The target was a DUF6233 domain-containing protein from Streptomyces: MTPARAASRPRGRRCWRRTGRWRWLRWQLGQVQKRIRDLEEQERAALRWKIQPKTPTSAALLHRGDCGLYQAQIGFIDQDYALVAVTMPDIELCEACRPDIGLGQE

The starting binder was a nanobody, numbered here sequentially along its chain: QVQLVEYGGGSVQAGGYLRLSCVASGSISSILLMGWYRQAPGKERELVASIVSGGRTIYADSVKGRFTISRDNAKNTVYLQMNSLKPEDTAVYYCAARLYGSGTSDYWGQGTQVTVSS

Computed backbone of the complex, before any changes:
């Protein structure tokens, strides 16, 4: 619909429906775009790792970024740093999320 | 269970070279990575070089360009070629393996002495 405008009082059923259809379509596009952004964030987290710091009673642990047992959203590292981490004897591997499977594959 | 046996240590003058080897036996299909670590008197054990089962290699900054880690899968053997050796490379060198699935299953060899005299 060109112009104008209209925005004035509803113009018959056809005009109102056309305006409502465009608002509905823009809203739907926004929901899809949000879902795409959310999925991309989830995908990035699943492709990353994170380090749970050591405590006085436990060693540091390497997790996948989306680990269900360690859900803190801090300490993320990429694959290169994860490869270094697994070489460090003081860093253990989380048995639940299995950060070792697929690590270093090209 | 994995057993590791190191070979090839010894004494050499600065600028020389040595090649270490580490033969793995036992549950070798479970190995995520094998590597070389070293410990000099009065210092903590440090990574020298490691090779992950997918082939990626990691080196300590102090040895990059001088040392090369490689693996012969048919012989279950990992090698460390050490070139341009310096007195500060003097240490006991240990072969180590870390297995898939366990964060505490590290296996170590008995170590082999490398001495670089000036």
């Amino acid at each position: 619909m060109t112009p104008a405008r209209a925005a004035s009082r509803p113009r018959g059923r056809r005009c109102w429906r056309r305006t409502g259809r465009w608002r509905w379509l823009r809203w739907q596009l926004g929901q899809v775009q949000k879902r795409i952004r959310d999925l991309e964030e989830q995908e990035r987290a699943a492709l990353r790792w994170k380090i749970q710091p050591k405590t006085p009673t436990s060693a540091a642990l390497l997790h996948r970024g989306d680990c269900g047992l360690y859900q803190a959203q801090i300490g993320f590292i990429d694959q290169d740093y994860a490869l270094v981490a697994v070489t460090m004897p003081d860093i253990e591997l989380c048995e639940a999320c299995r950060p070792d499977i697929g690590l270093g594959q090209e | 269970q994995v057993q590791l046996v190191e070979y090839g240590g010894g004494s050499v003058q600065a600028g020389g070279y040595l090649r270490l080897s580490c033969v793995a036996s036992g549950s070798i299909s479970s190995i995520l990575l094998m590597g070389w670590y070293r410990q000099a008197p009065g210092k903590e054990r440090e990574l020298v070089a490691s090779i992950v089962s997918g082939g990626r290699t990691i080196y300590a900054d102090s040895v990059k360009g001088r040392f090369t880690i490689s693996r012969d899968n048919a012989k279950n053997t990992v090698y460390l070629q050490m070139n341009s050796l310096k007195p500060e490379d003097t240490a006991v060198y240990y072969c180590a393996a870390r297995l898939y699935g366990s964060g505490t299953s590290d296996y170590w060899g008995q170590g082999t002495q490398v001495t670089v005299s000036s």

The site ran from a target helix bearing Leu83 and Val86, through a loop including Thr87, Pro89 and Glu95, to a helical stretch around Asp100 and Gly104. The nanobody met it with all three CDR loops and part of its framework. Every structure and binding outcome was computed, and none came from experiment. Each mutant was compared with the baseline, the best design up to that point.

For Arg98 to Gly, the model expected binding to fall sharply. This CDR3 arginine had hydrogen-bonded to the target backbone at Val86, Met88 and Ile91, and the mutant could not be placed with confidence. Arginine's long reach and guanidinium donors suit exposed carbonyls, so glycine probably removed an anchor.

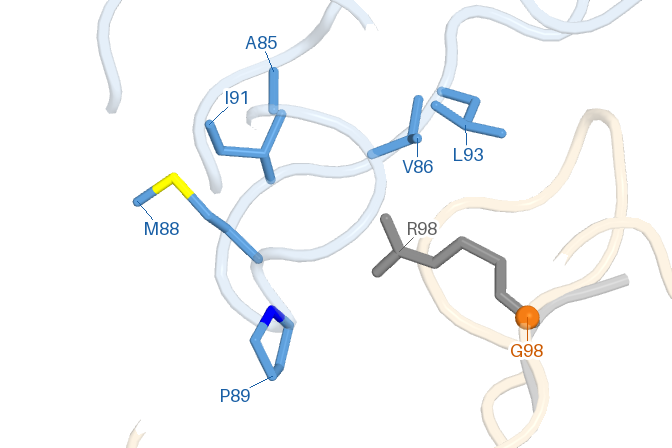
Arg98 to Gly laid onto the earlier pose near target Val86, Met88 and Ile91, with the old side chain gray, the new orange and target residues blue. In every panel, a dashed line is a polar contact in that particular model; only those that persist from model to model count as bonds in the text.

Consider Leu33 to Ala, which tended to worsen predicted binding. The CDR1 leucine had rested against target Val86 and Thr87, which alanine only grazed. Other contacts came and went, but a methyl group was probably too small to cover this patch.

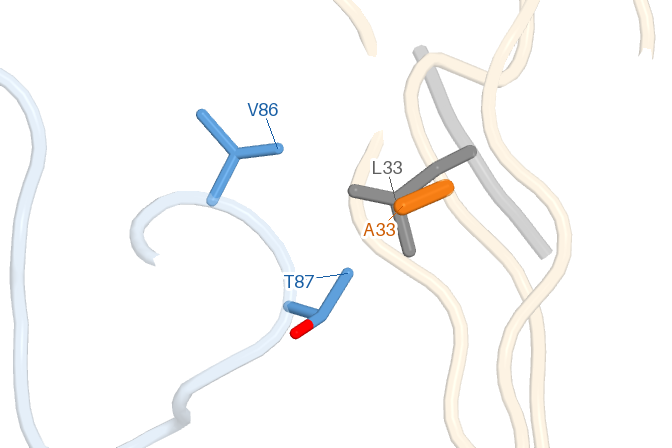
Leu33 to Ala beside target Val86 and Thr87.

Asp106 to Phe was a probable large improvement. The CDR3 aspartate had scarcely reached target Pro89, whereas phenylalanine lay against Thr87, Met88 and Pro89. A broad nonpolar ring presumably suited this surface better than a carboxylate, even though binder Arg98 lost its bond to target Met88. The mutant became the baseline.

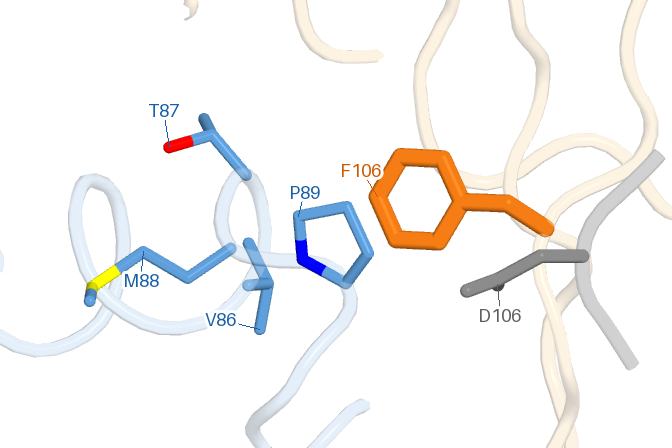
Asp106 to Phe beside target Thr87, Met88 and Pro89.

On the matter of Tyr100 to Phe, predicted binding was essentially unaffected. Either CDR3 ring leaned on target Asp100, suggesting that the hydroxyl contributed little. The baseline kept tyrosine.

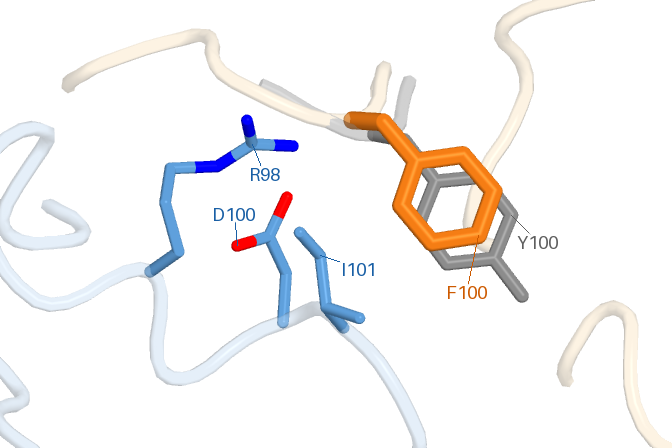
Tyr100 to Phe near target Arg98, Asp100 and Ile101.

With Leu33 to Ile, Arg56 to Tyr and Arg98 to His, computed binding worsened greatly. Isoleucine gave up the close fit to target Val86 and Thr87. Tyrosine in CDR2 still met target Leu83 but forfeited a salt bridge to Asp80. Histidine preserved the backbone bonds to target Val86 and Ile91, so those alone were not enough. No single replacement could be blamed.

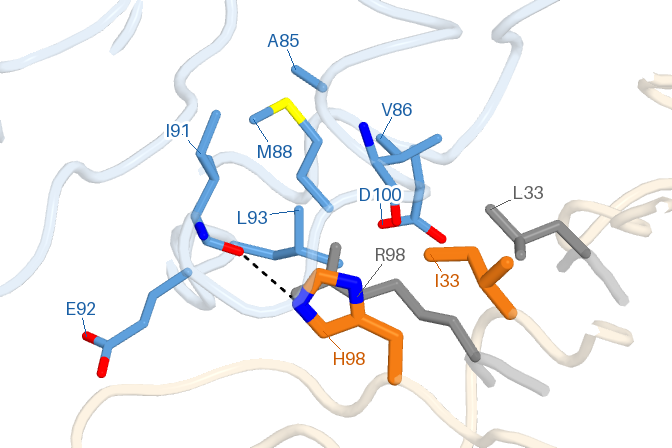
Arg98 to His and Leu33 to Ile near target Val86, Ile91 and Leu93.

For Gly54 to Asn, Ile58 to Val and Thr104 to Ser, the model expected binding to rise. Where the CDR2 glycine had only brushed target Gly104, asparagine packed against it and hydrogen-bonded to the backbone of Leu103. Valine stayed on target Leu83, and serine reached Glu92. Binder Ser53 also bonded to the backbone of target Gly104, and binder Arg98 recovered its bond to Met88. Better pairing with the target backbone may have helped, though no replacement was isolated. All three entered the baseline.

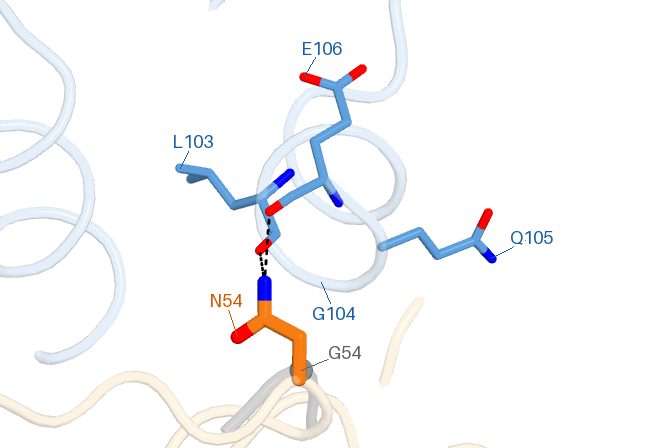
Gly54 to Asn near target Leu103 and Gly104, with the old binder laid onto the new pose.

Consider Val58 to Ile, Arg98 to Ser and Ser102 to Gly, which together weakened predicted binding severely. No reliable pose emerged. Position 58 had held isoleucine before, and Ser102 had hardly touched target Glu95, so suspicion fell on the loss of arginine's reach into the target loop.

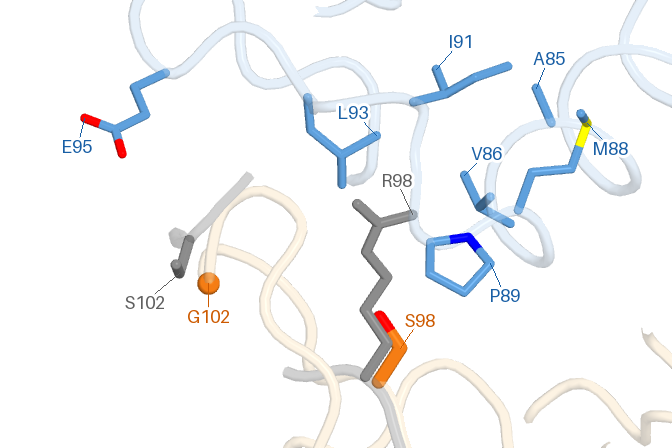
Arg98 to Ser and Ser102 to Gly near target Val86, Met88, Ile91 and Glu95.

Leu33 to Ser, Tyr100 to Arg and Gly103 to Thr amounted to a probable impairment. Serine lost the packing on target Val86, echoing the alanine mutant. Arginine traded ring contacts with target Asp100, Ile101 and Gly104 for backbone bonds to Asp100 and Leu103, while threonine merely skimmed the loop near Glu95. Binder Asn54 also lost its hydrogen bond. The new polar contacts apparently did not repay these losses.

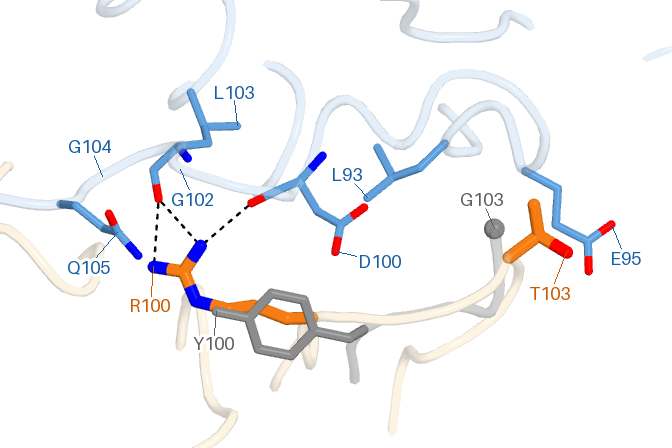
Tyr100 to Arg and Gly103 to Thr near target Glu95, Asp100 and Leu103.

As for Val52 to Ile, Tyr100 to Phe and Gly103 to Ser, predicted binding was little changed. Isoleucine, like valine, only grazed the target around Leu83, and serine found no lasting partner. Phenylalanine kept the ring contacts and added target Gln105, without evident benefit. The baseline stood.

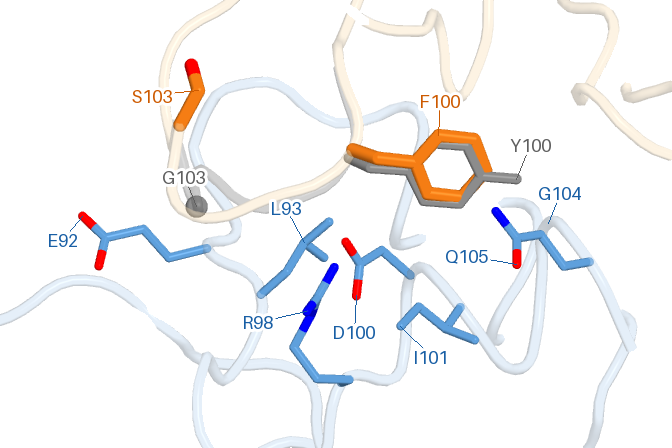
Tyr100 to Phe and Gly103 to Ser near target Leu93, Asp100 and Gln105.

With Leu32 to Val, Arg56 to Ile and Gly101 to Phe, computed binding dropped steeply. Valine still met target Asp100 and isoleucine still met Leu83, but the pose moved. The backbone at binder position 101 bonded to target Glu95 instead of Asp100, and binder Ser53 lost its bond to Gly104. A ring may not have fitted where glycine had sat, though the other replacements could also have driven the shift.

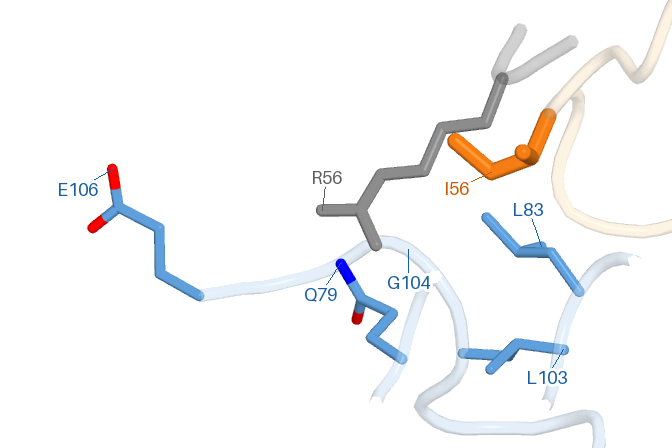
Arg56 to Ile near target Leu83, Leu103 and Gly104.

For Val52 to Ile, Gly103 to Ser and Ser105 to Pro, the model expected binding to hold. Isoleucine again made only glancing contact, and proline, like the serine before it, had no regular target partner. The backbone of the new Ser103 bonded to target Glu95, but the mutant did not displace the baseline.

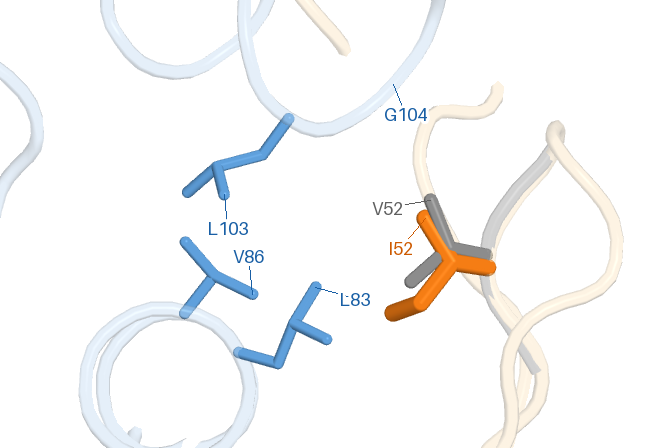
Val52 to Ile near target Leu83, Val86, Leu103 and Gly104.

Consider Leu32 to Glu, Arg98 to Tyr and Tyr100 to Leu, which greatly worsened predicted binding. The model found no convincing pose. Besides giving up the arginine's backbone bonds and the ring at position 100, the mutant put an acid where leucine had touched target Asp100, plausibly inviting repulsion.

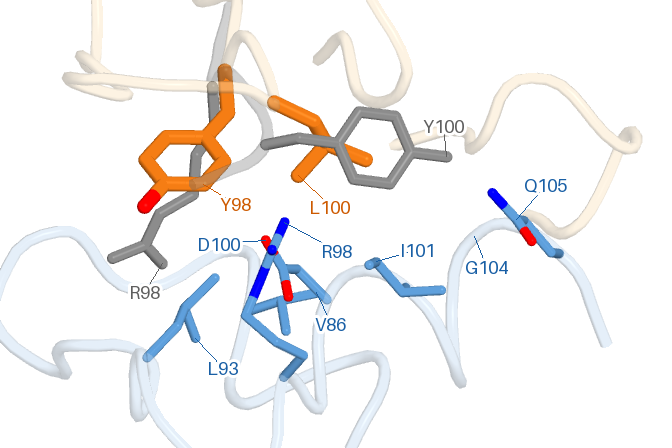
Arg98 to Tyr and Tyr100 to Leu laid onto the earlier pose near target Val86, Leu93 and Asp100.

Met34 to Ile, Tyr100 to Phe and Ser105 to Pro made a probable improvement. Phenylalanine again extended to target Gln105, and binder Leu33 regained Thr87, but both had also happened in a neutral mutant. Positions 34 and 105 had no persistent target contact before or after, so the contacts did not explain the gain. The replacements there may have steadied the binder's loops. All three were carried into the baseline.

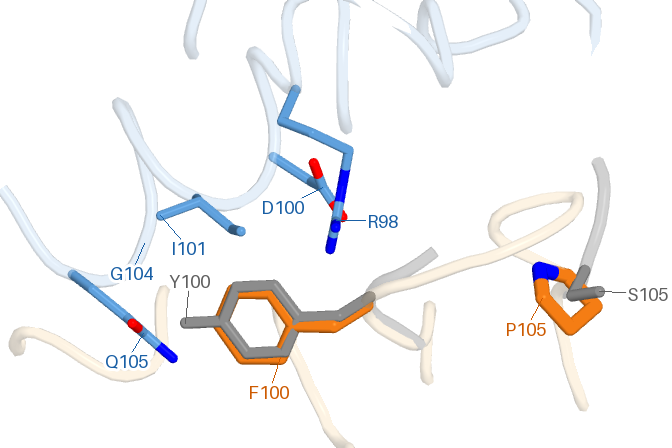
Tyr100 to Phe and Ser105 to Pro, with target Asp100, Ile101, Gly104 and Gln105.

On the matter of Ser102 to Thr, Ser104 to Thr and Phe106 to Thr, predicted binding suffered heavily. Thr102 exchanged a hydrogen bond to target Glu95 for one to the backbone of Leu93, and Thr104 lost its packing on that leucine. Thr106 left target Thr87 and Met88 and hardly reached Pro89. Losing the ring was a likely contributor, given its earlier effect alone.

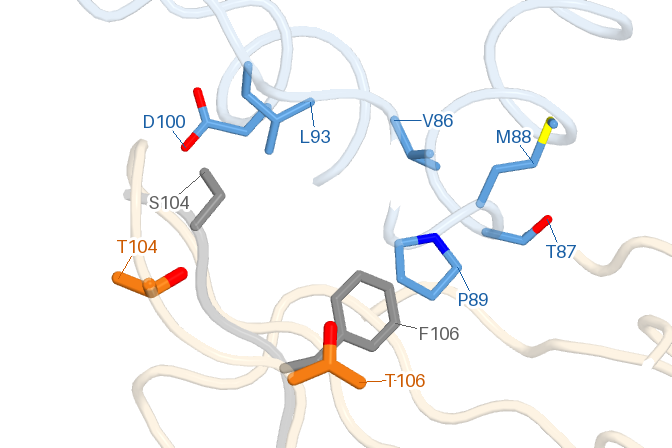
Phe106 to Thr and Ser104 to Thr near target Thr87, Met88, Pro89 and Leu93.

With Val58 to Leu, Arg98 to Phe and Gly101 to Glu, computed binding fell far, and the pose became uncertain. Phenylalanine's side chain could not donate arginine's hydrogen bonds, and glutamate brought negative charge to a position that had bonded to target Asp100. Either could have been responsible, and the effect of leucine near target Leu83 remained unknown.

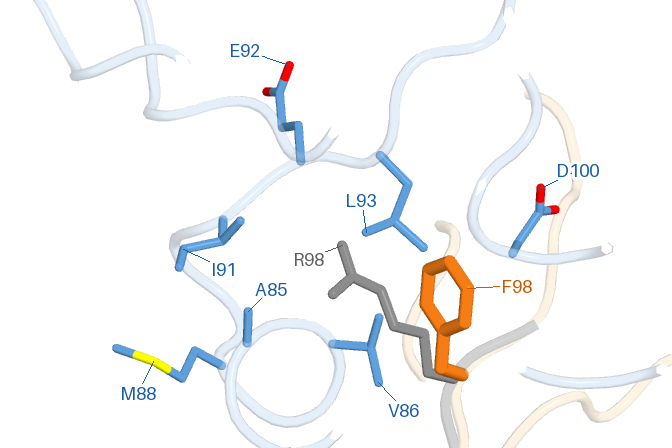
Arg98 to Phe laid onto the earlier pose near target Val86, Met88 and Ile91.

For Leu32 to Ile, Ser50 to Gln and Arg56 to Leu, the model expected a large fall in binding. Isoleucine kept target Asp100, glutamine pressed on Thr87 where serine had only brushed it, and leucine met Leu83 and Leu103. Yet the pose shifted, pulling binder Ser53 and Asn54 off target Gly104 and binder Leu33 off Thr87. The added contacts seemed to come at the expense of the overall fit.

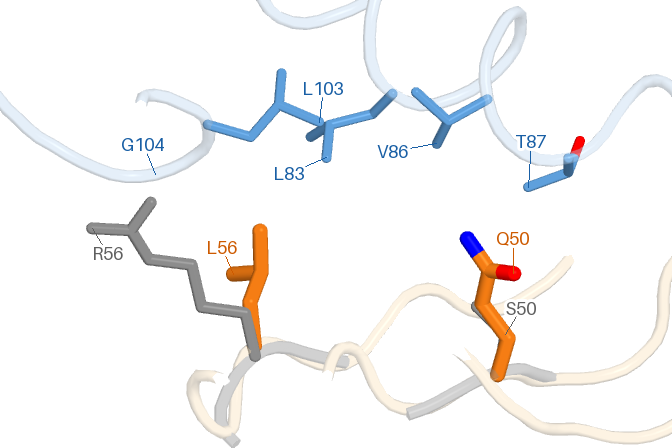
Arg56 to Leu and Ser50 to Gln near target Leu83 and Thr87, with the old binder laid onto the new pose.

Consider Phe106 to Leu, which tended to weaken predicted binding. Leucine retained target Pro89 but no longer covered Thr87 or Met88, and binder Ser102 lost its bond to Glu95. Nonpolar character alone seemed insufficient without the breadth of the ring.

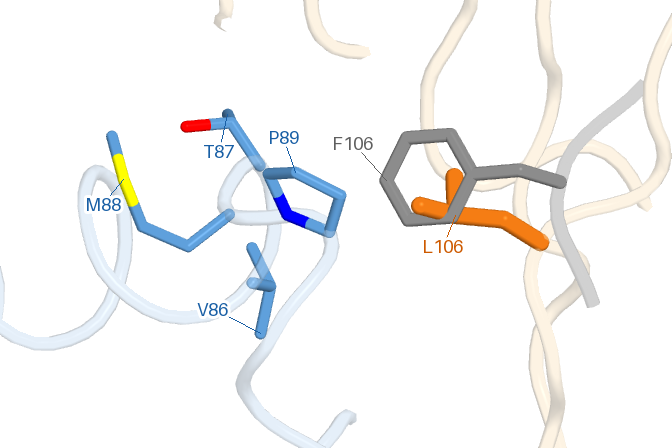
Phe106 to Leu beside target Thr87, Met88 and Pro89.

Arg98 to Ser, Gly101 to Thr and Phe106 to Leu were a probable severe impairment, leaving no dependable pose. The mutant lacked both the arginine and the ring that had gripped the target around Met88, and each had proved costly to replace alone. Threonine's share near target Asp100 could not be separated.

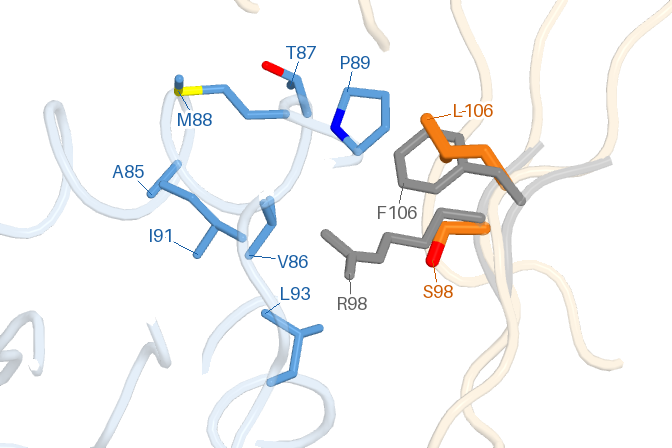
Arg98 to Ser and Phe106 to Leu laid onto the earlier pose near target Val86, Met88 and Pro89.

The best design combined Met34 to Ile, Gly54 to Asn, Ile58 to Val, Tyr100 to Phe, Thr104 to Ser, Ser105 to Pro and Asp106 to Phe. It had a confidently modelled interface and was predicted to bind far better than the start: QVQLVEYGGGSVQAGGYLRLSCVASGSISSILLIGWYRQAPGKERELVASIVSNGRTVYADSVKGRFTISRDNAKNTVYLQMNSLKPEDTAVYYCAARLFGSGSPFYWGQGTQVTVSS

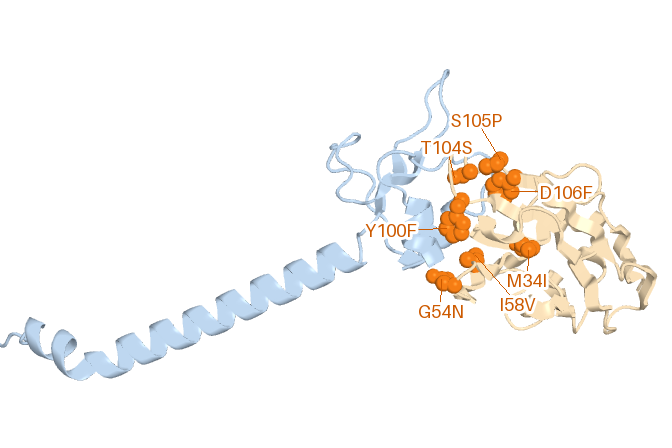
The final complex, with the target pale blue, the binder pale orange and side chains that differ from the start as orange spheres.

The predictions favored, above all, a binder that gripped the target from Val86 to Ile91, with Arg98 bonding to its backbone, Phe106 spanning Thr87 to Pro89, and Leu33 covering Val86 and Thr87. Framework Tyr37, Leu47 and Trp108 supported this patch but were never varied. Near target Asp100 to Gly104, the favored binder offered an aromatic ring at 100, either Tyr or Phe, and small hydrogen-bonding residues at 53 and 54, though Asn54 was never tested alone.

The predictions argued against replacing binder Arg98, shrinking Leu33, or putting a smaller or charged residue at 106. Less certainly, since the evidence came from combined replacements, they favored keeping binder Leu32 and Gly101 beside target Asp100, and Arg56 against target Leu83. Extra contacts were no advantage when the established pose was disturbed.